Fitting a nanobody to a bacterial four-helix bundle protein

This site poses a problem of mixed chemistry. The target, a bacterial four-helix bundle protein or one domain of it, presents oily side chains among charged and polar ones, along its helices and in the loops beside them. A binder has to cover the oily surface without burying a charge that has no partner.

Target sequence: MQRDNLIRDKTFNFALMTIQLYKICRVQNEYVLSRQLLRSGTSIGANVQEALAGFSEKDFLYKMSVASKEASETQYWIELLCRSELVNFDAQP

Starting nanobody: QVQLVESGGGLVQAGGSLRLSCAVSGRSLLLLSMGWFRQAPGKEREFVAGIQLFDDDTYVADSAKGRFTISRDNAKNSVYLQMDSLKPEDTALYYCAASISLFGTIEEALRRANYWGQGTQVTVSS

Predicted complex (target, then binder):
Amino acid sequence: MQRDNLIRDKTFNFALMTIQLYKICRVQNEYVLSRQLLRSGTSIGANVQEALAGFSEKDFLYKMSVASKEASETQYWIELLCRSELVNFDAQP
Amino acid sequence: QVQLVESGGGLVQAGGSLRLSCAVSGRSLLLLSMGWFRQAPGKEREFVAGIQLFDDDTYVADSAKGRFTISRDNAKNSVYLQMDSLKPEDTALYYCAASISLFGTIEEALRRANYWGQGTQVTVSS
């Protein structure tokens, strides 16, 4: 469905960004925080996909709430990586 | 730290066009959204337009819809505001903003923006 594709696409594209951030961390020998970021950031879209596959409003709302929880965790890891300066996330000119 | 530098402001006659640029430096790969706010003297700061950086989704405020377009250039690490059909009421100091927030609409995330530029003046004469 068209509305389903919108949220599916947005969370999938975010998951791709999460993978790219993980790769940046890996080449700089950061594996601990980046693995947490990868797990939580990709789980947002995974739970949205499960919500869209469900057959009840209750199941949909439950899976969307799990996706929201994963988004909150992902926000924490992004903030931690930003403020800790363990990894250089500068764009190269 | 992320630094935002606006450019492209100036004096233009009503009906004219301007293109604002916001150059990003620092930890820009963590940014999730960027956009523009404006503030005229004696008024509250107003959201103009925003872009979500991981999928290029955009939102333009009703006051600018159909006249302003937001876009980005990853190679130049910049975000642009193309302003067409300018009116005297568009006169304001325009600020670039950037956010690492996942939550809310593009506008809501940018109202809580982590980084702000110094602003570039746009003046539209009659």

Residues are numbered sequentially along each chain, without an antibody numbering scheme, and CDR1, CDR2 and CDR3 are the nanobody's binding loops. Every structure and binding effect here is a model's prediction, not an experimental finding. Each mutant is made from, and compared with, the best design so far, initially the starting nanobody. All swaps are in the binder.

1. Q: What does Leu29Gly + Leu32Phe do in CDR1? A: The mutant is a far poorer predicted binder and is dropped. In the starting design, Leu29 lies against the target's Phe89, Asp90 and Ala91, while Leu32 meets its Phe14 and Met17. Glycine removes an oily side chain and phenylalanine adds a rigid ring. Either could spoil the fit, but the model finds no reliable placement that would show which.

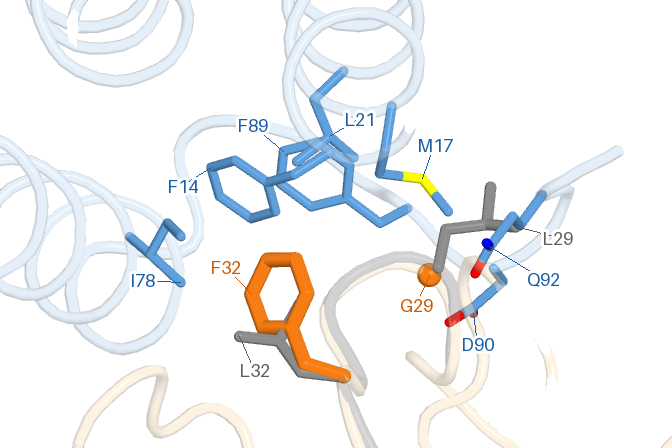
Leu29Gly + Leu32Phe near target Phe14, Met17 and Phe89, with old side chains gray, new ones orange and target residues blue. These views use one predicted model apiece and draw its polar contacts as dashes; the text follows the consensus of the predictions, so the two can differ.

2. Q: How does Leu102Lys + Phe103Leu fare in CDR3? A: Predicted affinity decreases sharply. Leu102 normally touches the target's Phe14, Thr74 and Gln75, and Phe103 covers its Ala71, Ser72 and Gln75. The mutant's position on the target is uncertain. Plausibly, lysine's charge is unwelcome beside Phe14, or the smaller leucine covers less of the helix.

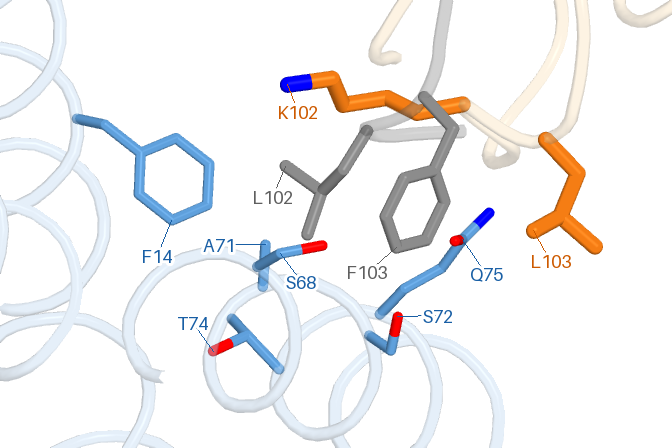
Leu102Lys + Phe103Leu beside target Phe14, Ala71 and Gln75.

3. Q: What comes of Gly26Arg + Leu32Met in CDR1? A: This mutant underperforms in silico and is set aside. Gly26 only grazes the target, whereas Arg26 forms a salt bridge with its Asp90. Met32, however, leaves the target's Phe14 and Met17 for Ile78. Binder Arg27 also shifts its backbone hydrogen bond from Asp90 to Ala91. The new charge pair apparently does not make up for the rearranged packing.

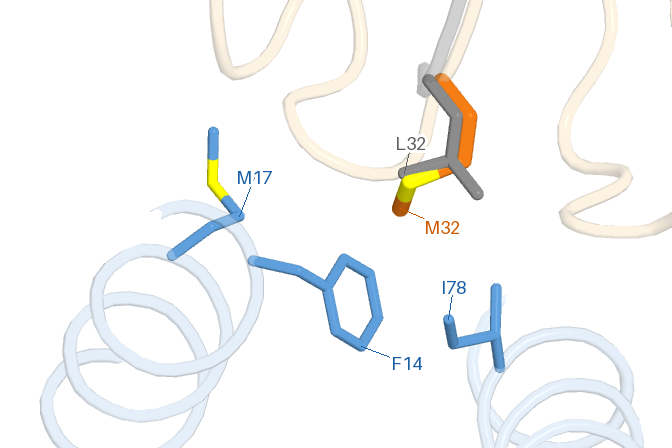
Leu32Met with target Phe14, Met17 and Ile78.

4. Q: What is the effect of Arg27Leu + Leu30Ile in CDR1? A: Predicted affinity increases, making this the best design so far. Arg27's salt bridge to target Glu85 and its hydrogen bonds give way to Leu27 resting on Cys82 and Phe89. Ile30 keeps leucine's contacts with the target's Leu21, Cys82 and Phe89 and adds Ile78. Binder Gln1, Gly26 and Ser28 gain hydrogen bonds to Glu85, Asp90 and Ala91, respectively. Fuller coverage of an oily patch may explain the gain, though neither swap is tested alone.

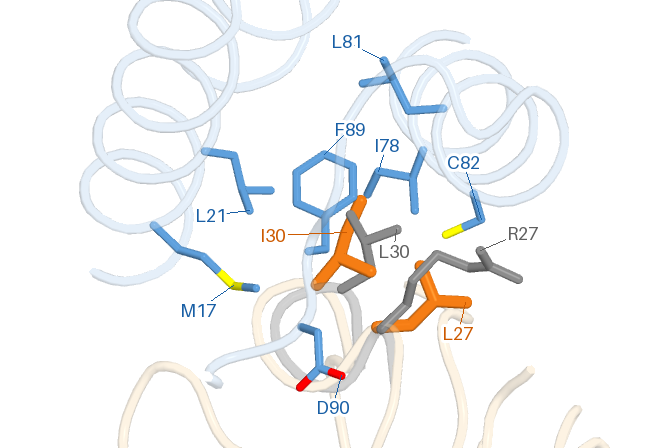
Arg27Leu + Leu30Ile among target Leu21, Ile78, Cys82 and Phe89.

5. Q: What happens with Leu29Ile + Leu102Phe, in CDR1 and CDR3? A: The pair is predicted to impair binding severely, leaving no trustworthy pose. In the best design so far, Leu29 reaches target Ile24 and shares a backbone hydrogen bond with Phe89, while Leu102 sits by Phe14. Both replacements are oily, so shape may be the issue: isoleucine branches closer to the backbone, and phenylalanine needs more room.

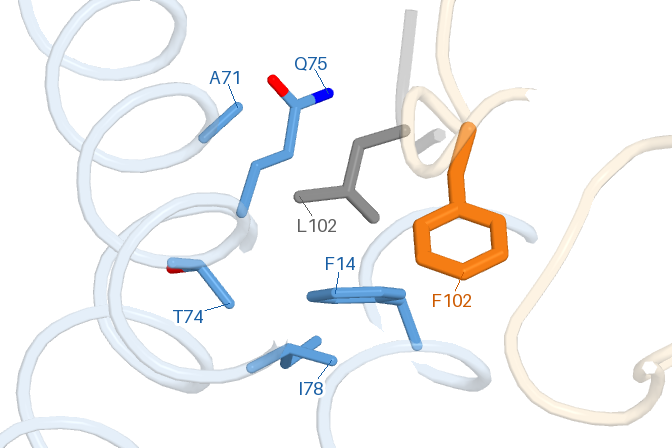
Leu102Phe near target Phe14, Thr74 and Gln75.

6. Q: How does the binder respond to Leu32Tyr + Phe54Pro, in CDR1 and CDR2? A: It is much less likely to bind, by the model, which cannot place it with confidence. Leu32 and Phe54 jointly cover the target's Phe14 and Met17, with Phe54 also touching Asn13. Tyrosine may crowd that shared patch, while proline removes the aromatic ring and constrains the loop.

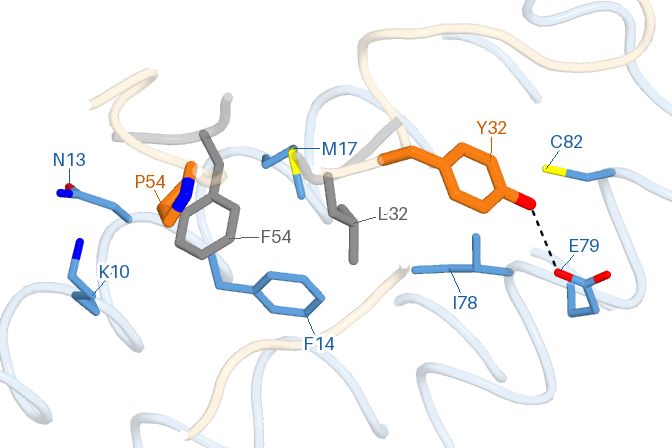
Leu32Tyr + Phe54Pro near target Asn13, Phe14 and Met17.

7. Q: What about Leu27Phe + Asp55Gly, in CDR1 and CDR2? A: The mutant underperforms badly in silico, with no dependable pose. Leu27 lies on the target's Cys82 and Phe89, where a ring may fit differently. Asp55 touches target Asn13 and forms a salt bridge with Lys10, which glycine cannot do. The two effects cannot be separated here.

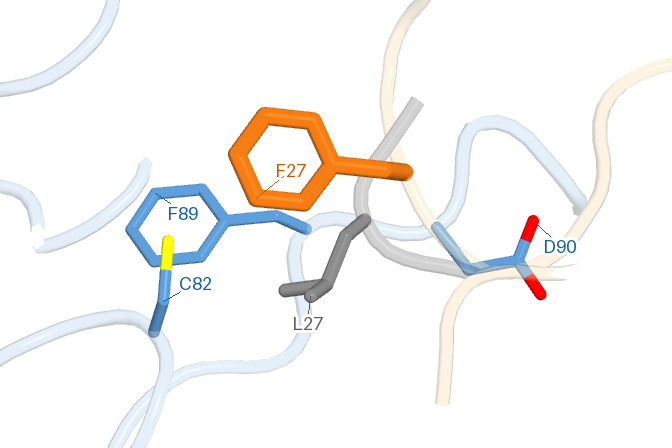
Leu27Phe laid onto the earlier design's pose, with target Cys82, Phe89 and Asp90.

8. Q: What does Asp55Glu + Leu102Gly do, in CDR2 and CDR3? A: Predicted affinity decreases steeply, and the binding geometry is unresolved. Glutamate keeps the charge that pairs with target Lys10 but extends its reach. Glycine removes the whole side chain that meets the target's Phe14 and Thr74. That looks like the more drastic swap, although the longer acid may also fit poorly.

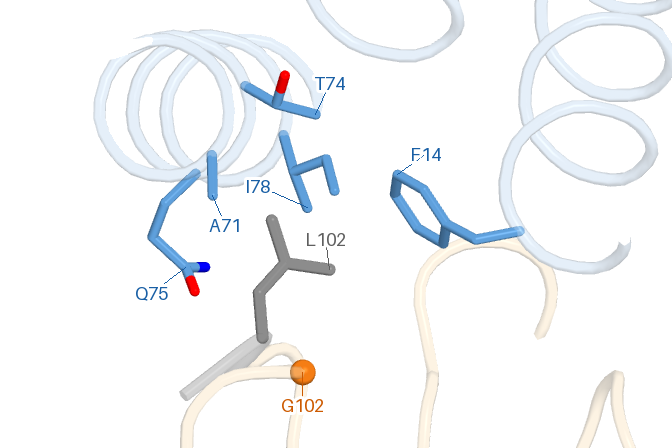
Leu102Gly laid onto the earlier design's pose, near target Phe14, Thr74 and Gln75.

9. Q: How does Asp55Gly + Phe103Leu fare, in CDR2 and CDR3? A: It is a much poorer predicted binder and has no convincing placement. The swaps remove an acid facing target Lys10 and the ring over Ala71 and Ser72. Small helix residues leave room for a broad side chain, which may suit phenylalanine. Both swaps have appeared in earlier losing pairs, but neither alone.

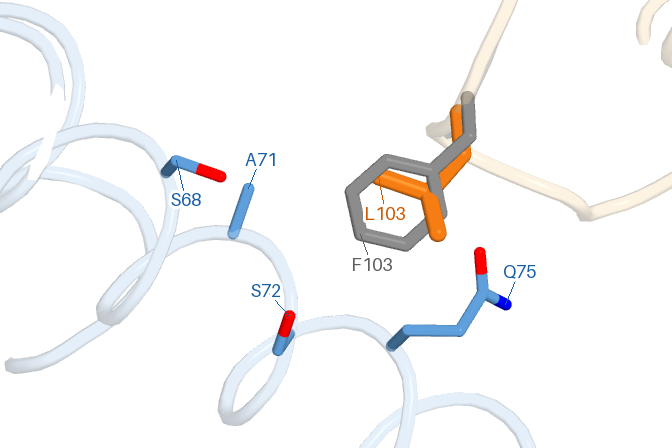
Phe103Leu laid onto the earlier design's pose, near target Ala71, Ser72 and Gln75.

10. Q: What follows from Leu27Ile + Ile100His, in CDR1 and CDR3? A: By the model, binding becomes far less likely, and no clear pose emerges. Ile100 nestles against the target's Ile78, Glu79 and Cys82, with its backbone hydrogen-bonded to Gln75. Histidine's polar ring may suit this partly oily spot poorly. Isoleucine at 27 also changes the shape presented to target Cys82 and Phe89.

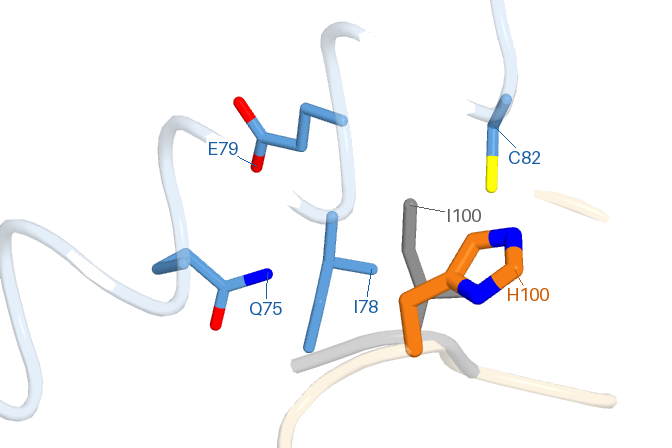
Ile100His laid onto the earlier design's pose, with target Gln75, Ile78, Glu79 and Cys82.

11. Q: What is the result of Phe54Met + Leu102Ser, in CDR2 and CDR3? A: These swaps are predicted to impair binding greatly. Both original side chains touch target Phe14. Methionine is more flexible than the ring it replaces, and serine is small and polar, so Phe14 may lose cover from both loops. Without a credible pose, this remains an inference.

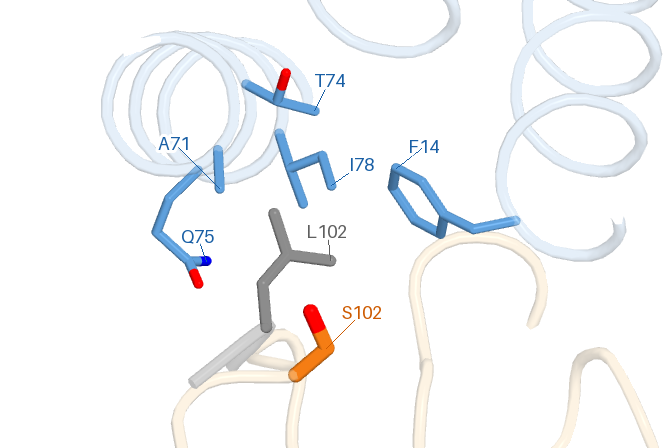
Leu102Ser laid onto the earlier design's pose, near target Phe14, Ala71 and Thr74.

12. Q: What does Leu29Ile + Phe54Ile bring, in CDR1 and CDR2? A: It underperforms by a wide margin in silico and cannot be placed reliably. Leu29 fits against the target's Ile24 and Phe89, and Phe54 spans Asn13, Phe14 and Met17. Isoleucine keeps both positions hydrophobic, which suggests that at least one needs a particular shape as well.

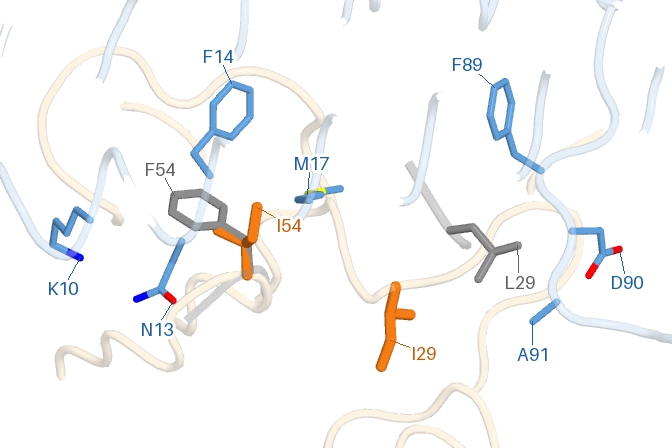
Leu29Ile + Phe54Ile laid onto the earlier design's pose, near target Phe14, Met17 and Phe89.

13. Q: What happens with Gly26His + Leu27Ala in CDR1? A: Predicted affinity is essentially unchanged, so the best design so far stays. His26 only brushes target Asp90, and glycine's backbone hydrogen bond to that residue passes to Ala27. Leucine's contacts with Cys82 and Phe89 disappear, while binder Ile30 gains one with target Leu81. A large side chain at 27 thus seems dispensable, at least in this pairing.

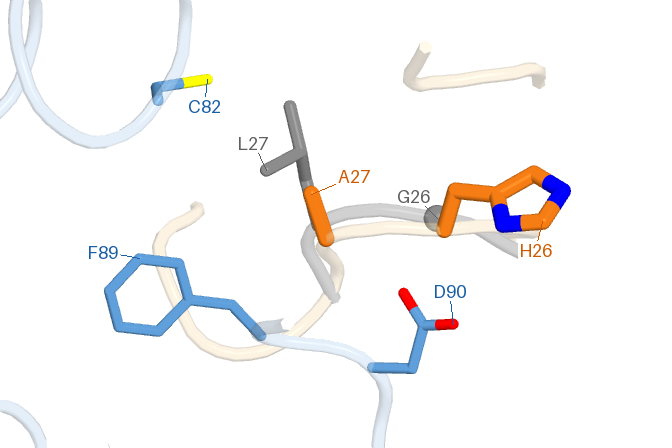
Gly26His + Leu27Ala beside target Cys82, Phe89 and Asp90.

14. Q: How does Asp55Trp + Phe103Tyr do, in CDR2 and CDR3? A: The mutant is a markedly poorer predicted binder, with no settled pose. Tryptophan puts a bulky neutral ring where an acid pairs with target Lys10. Tyrosine adds a hydroxyl to the ring over Ala71 and Ser72. Lost charge pairing or crowding could each be responsible.

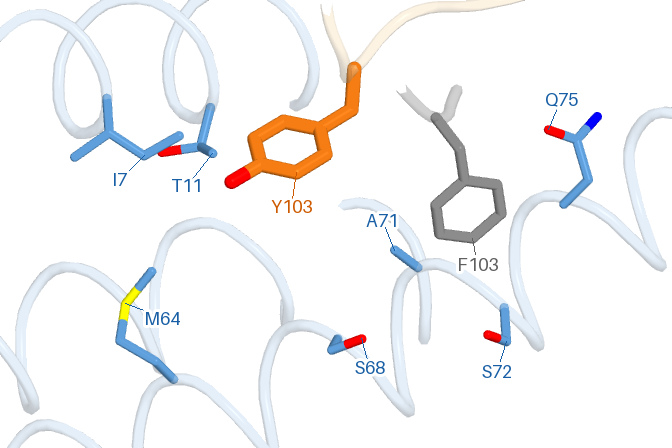
Phe103Tyr laid onto the earlier design's pose, near target Ser68, Ala71 and Ser72.

15. Q: What comes of Ser28Tyr + Ser101Lys, in CDR1 and CDR3? A: This mutant outperforms the best design so far in silico and replaces it. Ser101 only skims target Gln75, whereas Lys101 forms a salt bridge with Glu79. Tyr28 keeps the backbone hydrogen bond to target Phe89 but loses serine's bond to Ala91. Binder Leu27 gains a backbone hydrogen bond to Asp90, and framework Asn77 meets Ala91. Meanwhile, binder Gln1 loses its bond to Glu85, and Leu102 and Phe103 no longer pack against Gln75. The salt bridge is a plausible source of the gain, but the swaps share the credit.

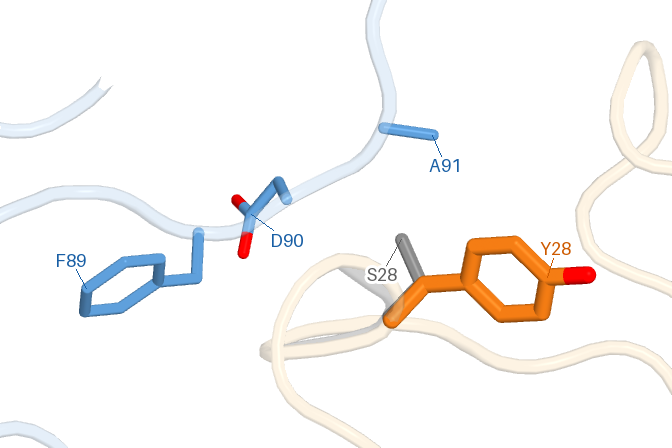
Ser28Tyr beside target Phe89, Asp90 and Ala91.

16. Q: What is the effect of Tyr28Arg + Asp55Gly, in CDR1 and CDR2? A: Predicted affinity decreases heavily, and the placement becomes uncertain. Tyr28 bonds to target Phe89 through its backbone, which arginine could also do, so that contact does not explain the result. Glycine again removes an acid facing target Lys10, a likely but unproven cause.

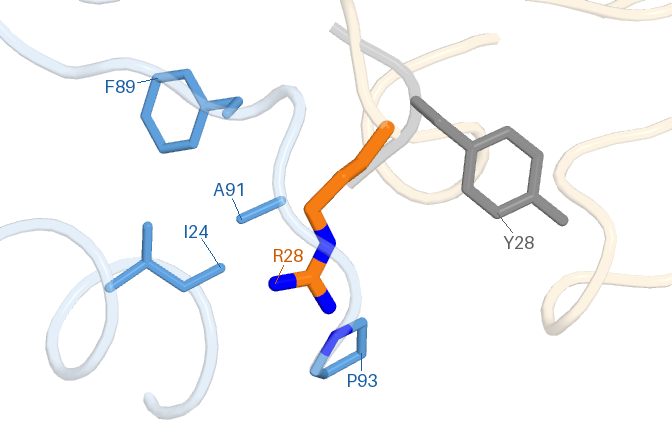
Tyr28Arg near target Ile24, Phe89, Ala91 and Pro93.

17. Q: What about Leu29Tyr + Asp55Glu, in CDR1 and CDR2? A: The design is far less likely to bind, by the model, and lacks a reliable pose. Tyrosine may not fit where leucine tucks between the target's Ile24 and its Phe89 to Ala91 loop. Glutamate may misalign the salt bridge with target Lys10 despite keeping the charge.

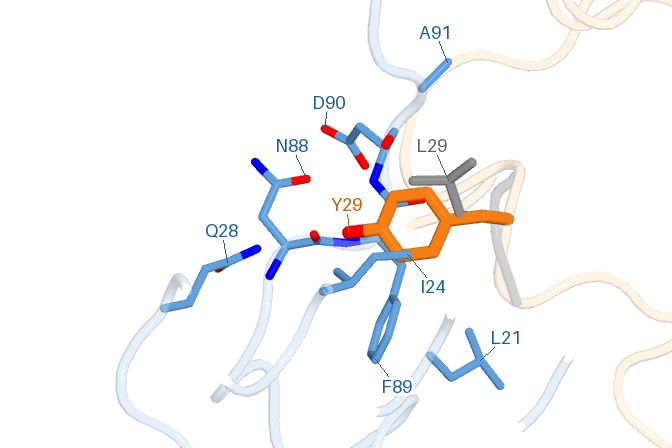
Leu29Tyr laid onto the earlier design's pose, near target Ile24, Phe89 and Ala91.

18. Q: How does Ile30Ala + Asp57Glu fare, in CDR1 and CDR2? A: It is predicted to impair binding substantially and is not kept. Ile30 touches the target's Leu21, Ile78, Cys82 and Phe89, but Ala30 reaches only Phe89. Glu57 preserves aspartate's salt bridge with target Lys10. The contacts therefore point to the emptied hydrophobic patch as the likelier cause.

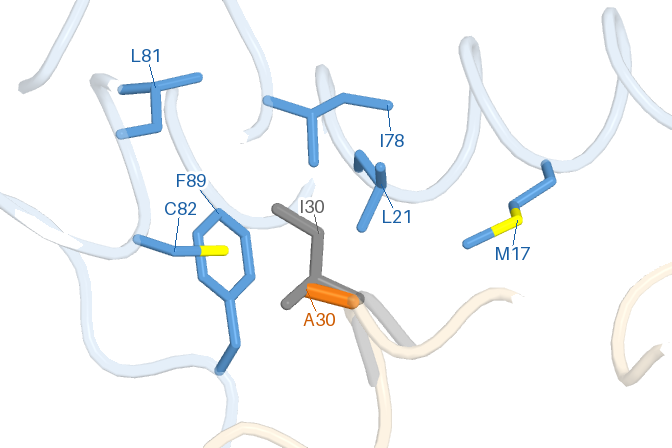
Ile30Ala among target Leu21, Ile78, Cys82 and Phe89.

The best design overall is mutant 15, carrying Arg27Leu + Ser28Tyr + Leu30Ile + Ser101Lys. It is a far better predicted binder than the starting nanobody, and its interface is modelled with confidence.

Final nanobody: QVQLVESGGGLVQAGGSLRLSCAVSGLYLILLSMGWFRQAPGKEREFVAGIQLFDDDTYVADSAKGRFTISRDNAKNSVYLQMDSLKPEDTALYYCAASIKLFGTIEEALRRANYWGQGTQVTVSS

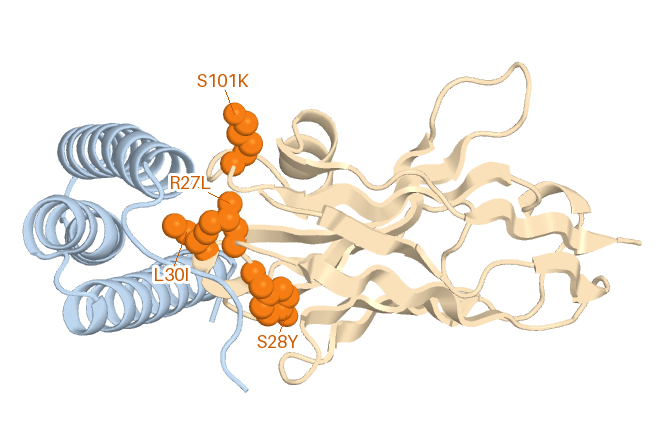
The whole final complex, with the target pale blue, the binder pale orange and side chains that differ from the start as orange spheres.

What does this target want from a binder? The predictions favor closely fitted hydrophobic side chains over two patches. Binder Leu29, Ile30 and Ile100 cover the one formed by target Leu21, Ile24, Ile78, Cys82 and Phe89. Binder Leu32, Phe54 and Leu102 surround target Phe14, the first two also reaching Met17, and Phe103 lies nearby over Ala71 and Ser72. Around these patches, the favored design places acids at 55 and 57 opposite target Lys10, a lysine at 101 opposite Glu79, and CDR1 backbone hydrogen bonds to Phe89 and Asp90. Positions 26 and 27 appear more tolerant.

The predictions argue against shrinking Ile30, replacing Asp55, or changing the size, branching or polarity of the side chains at 29, 32, 54, 100, 102 and 103. They also suggest that a new salt bridge may not repay lost packing. Because every mutant carries paired swaps, these preferences for individual positions remain inferences.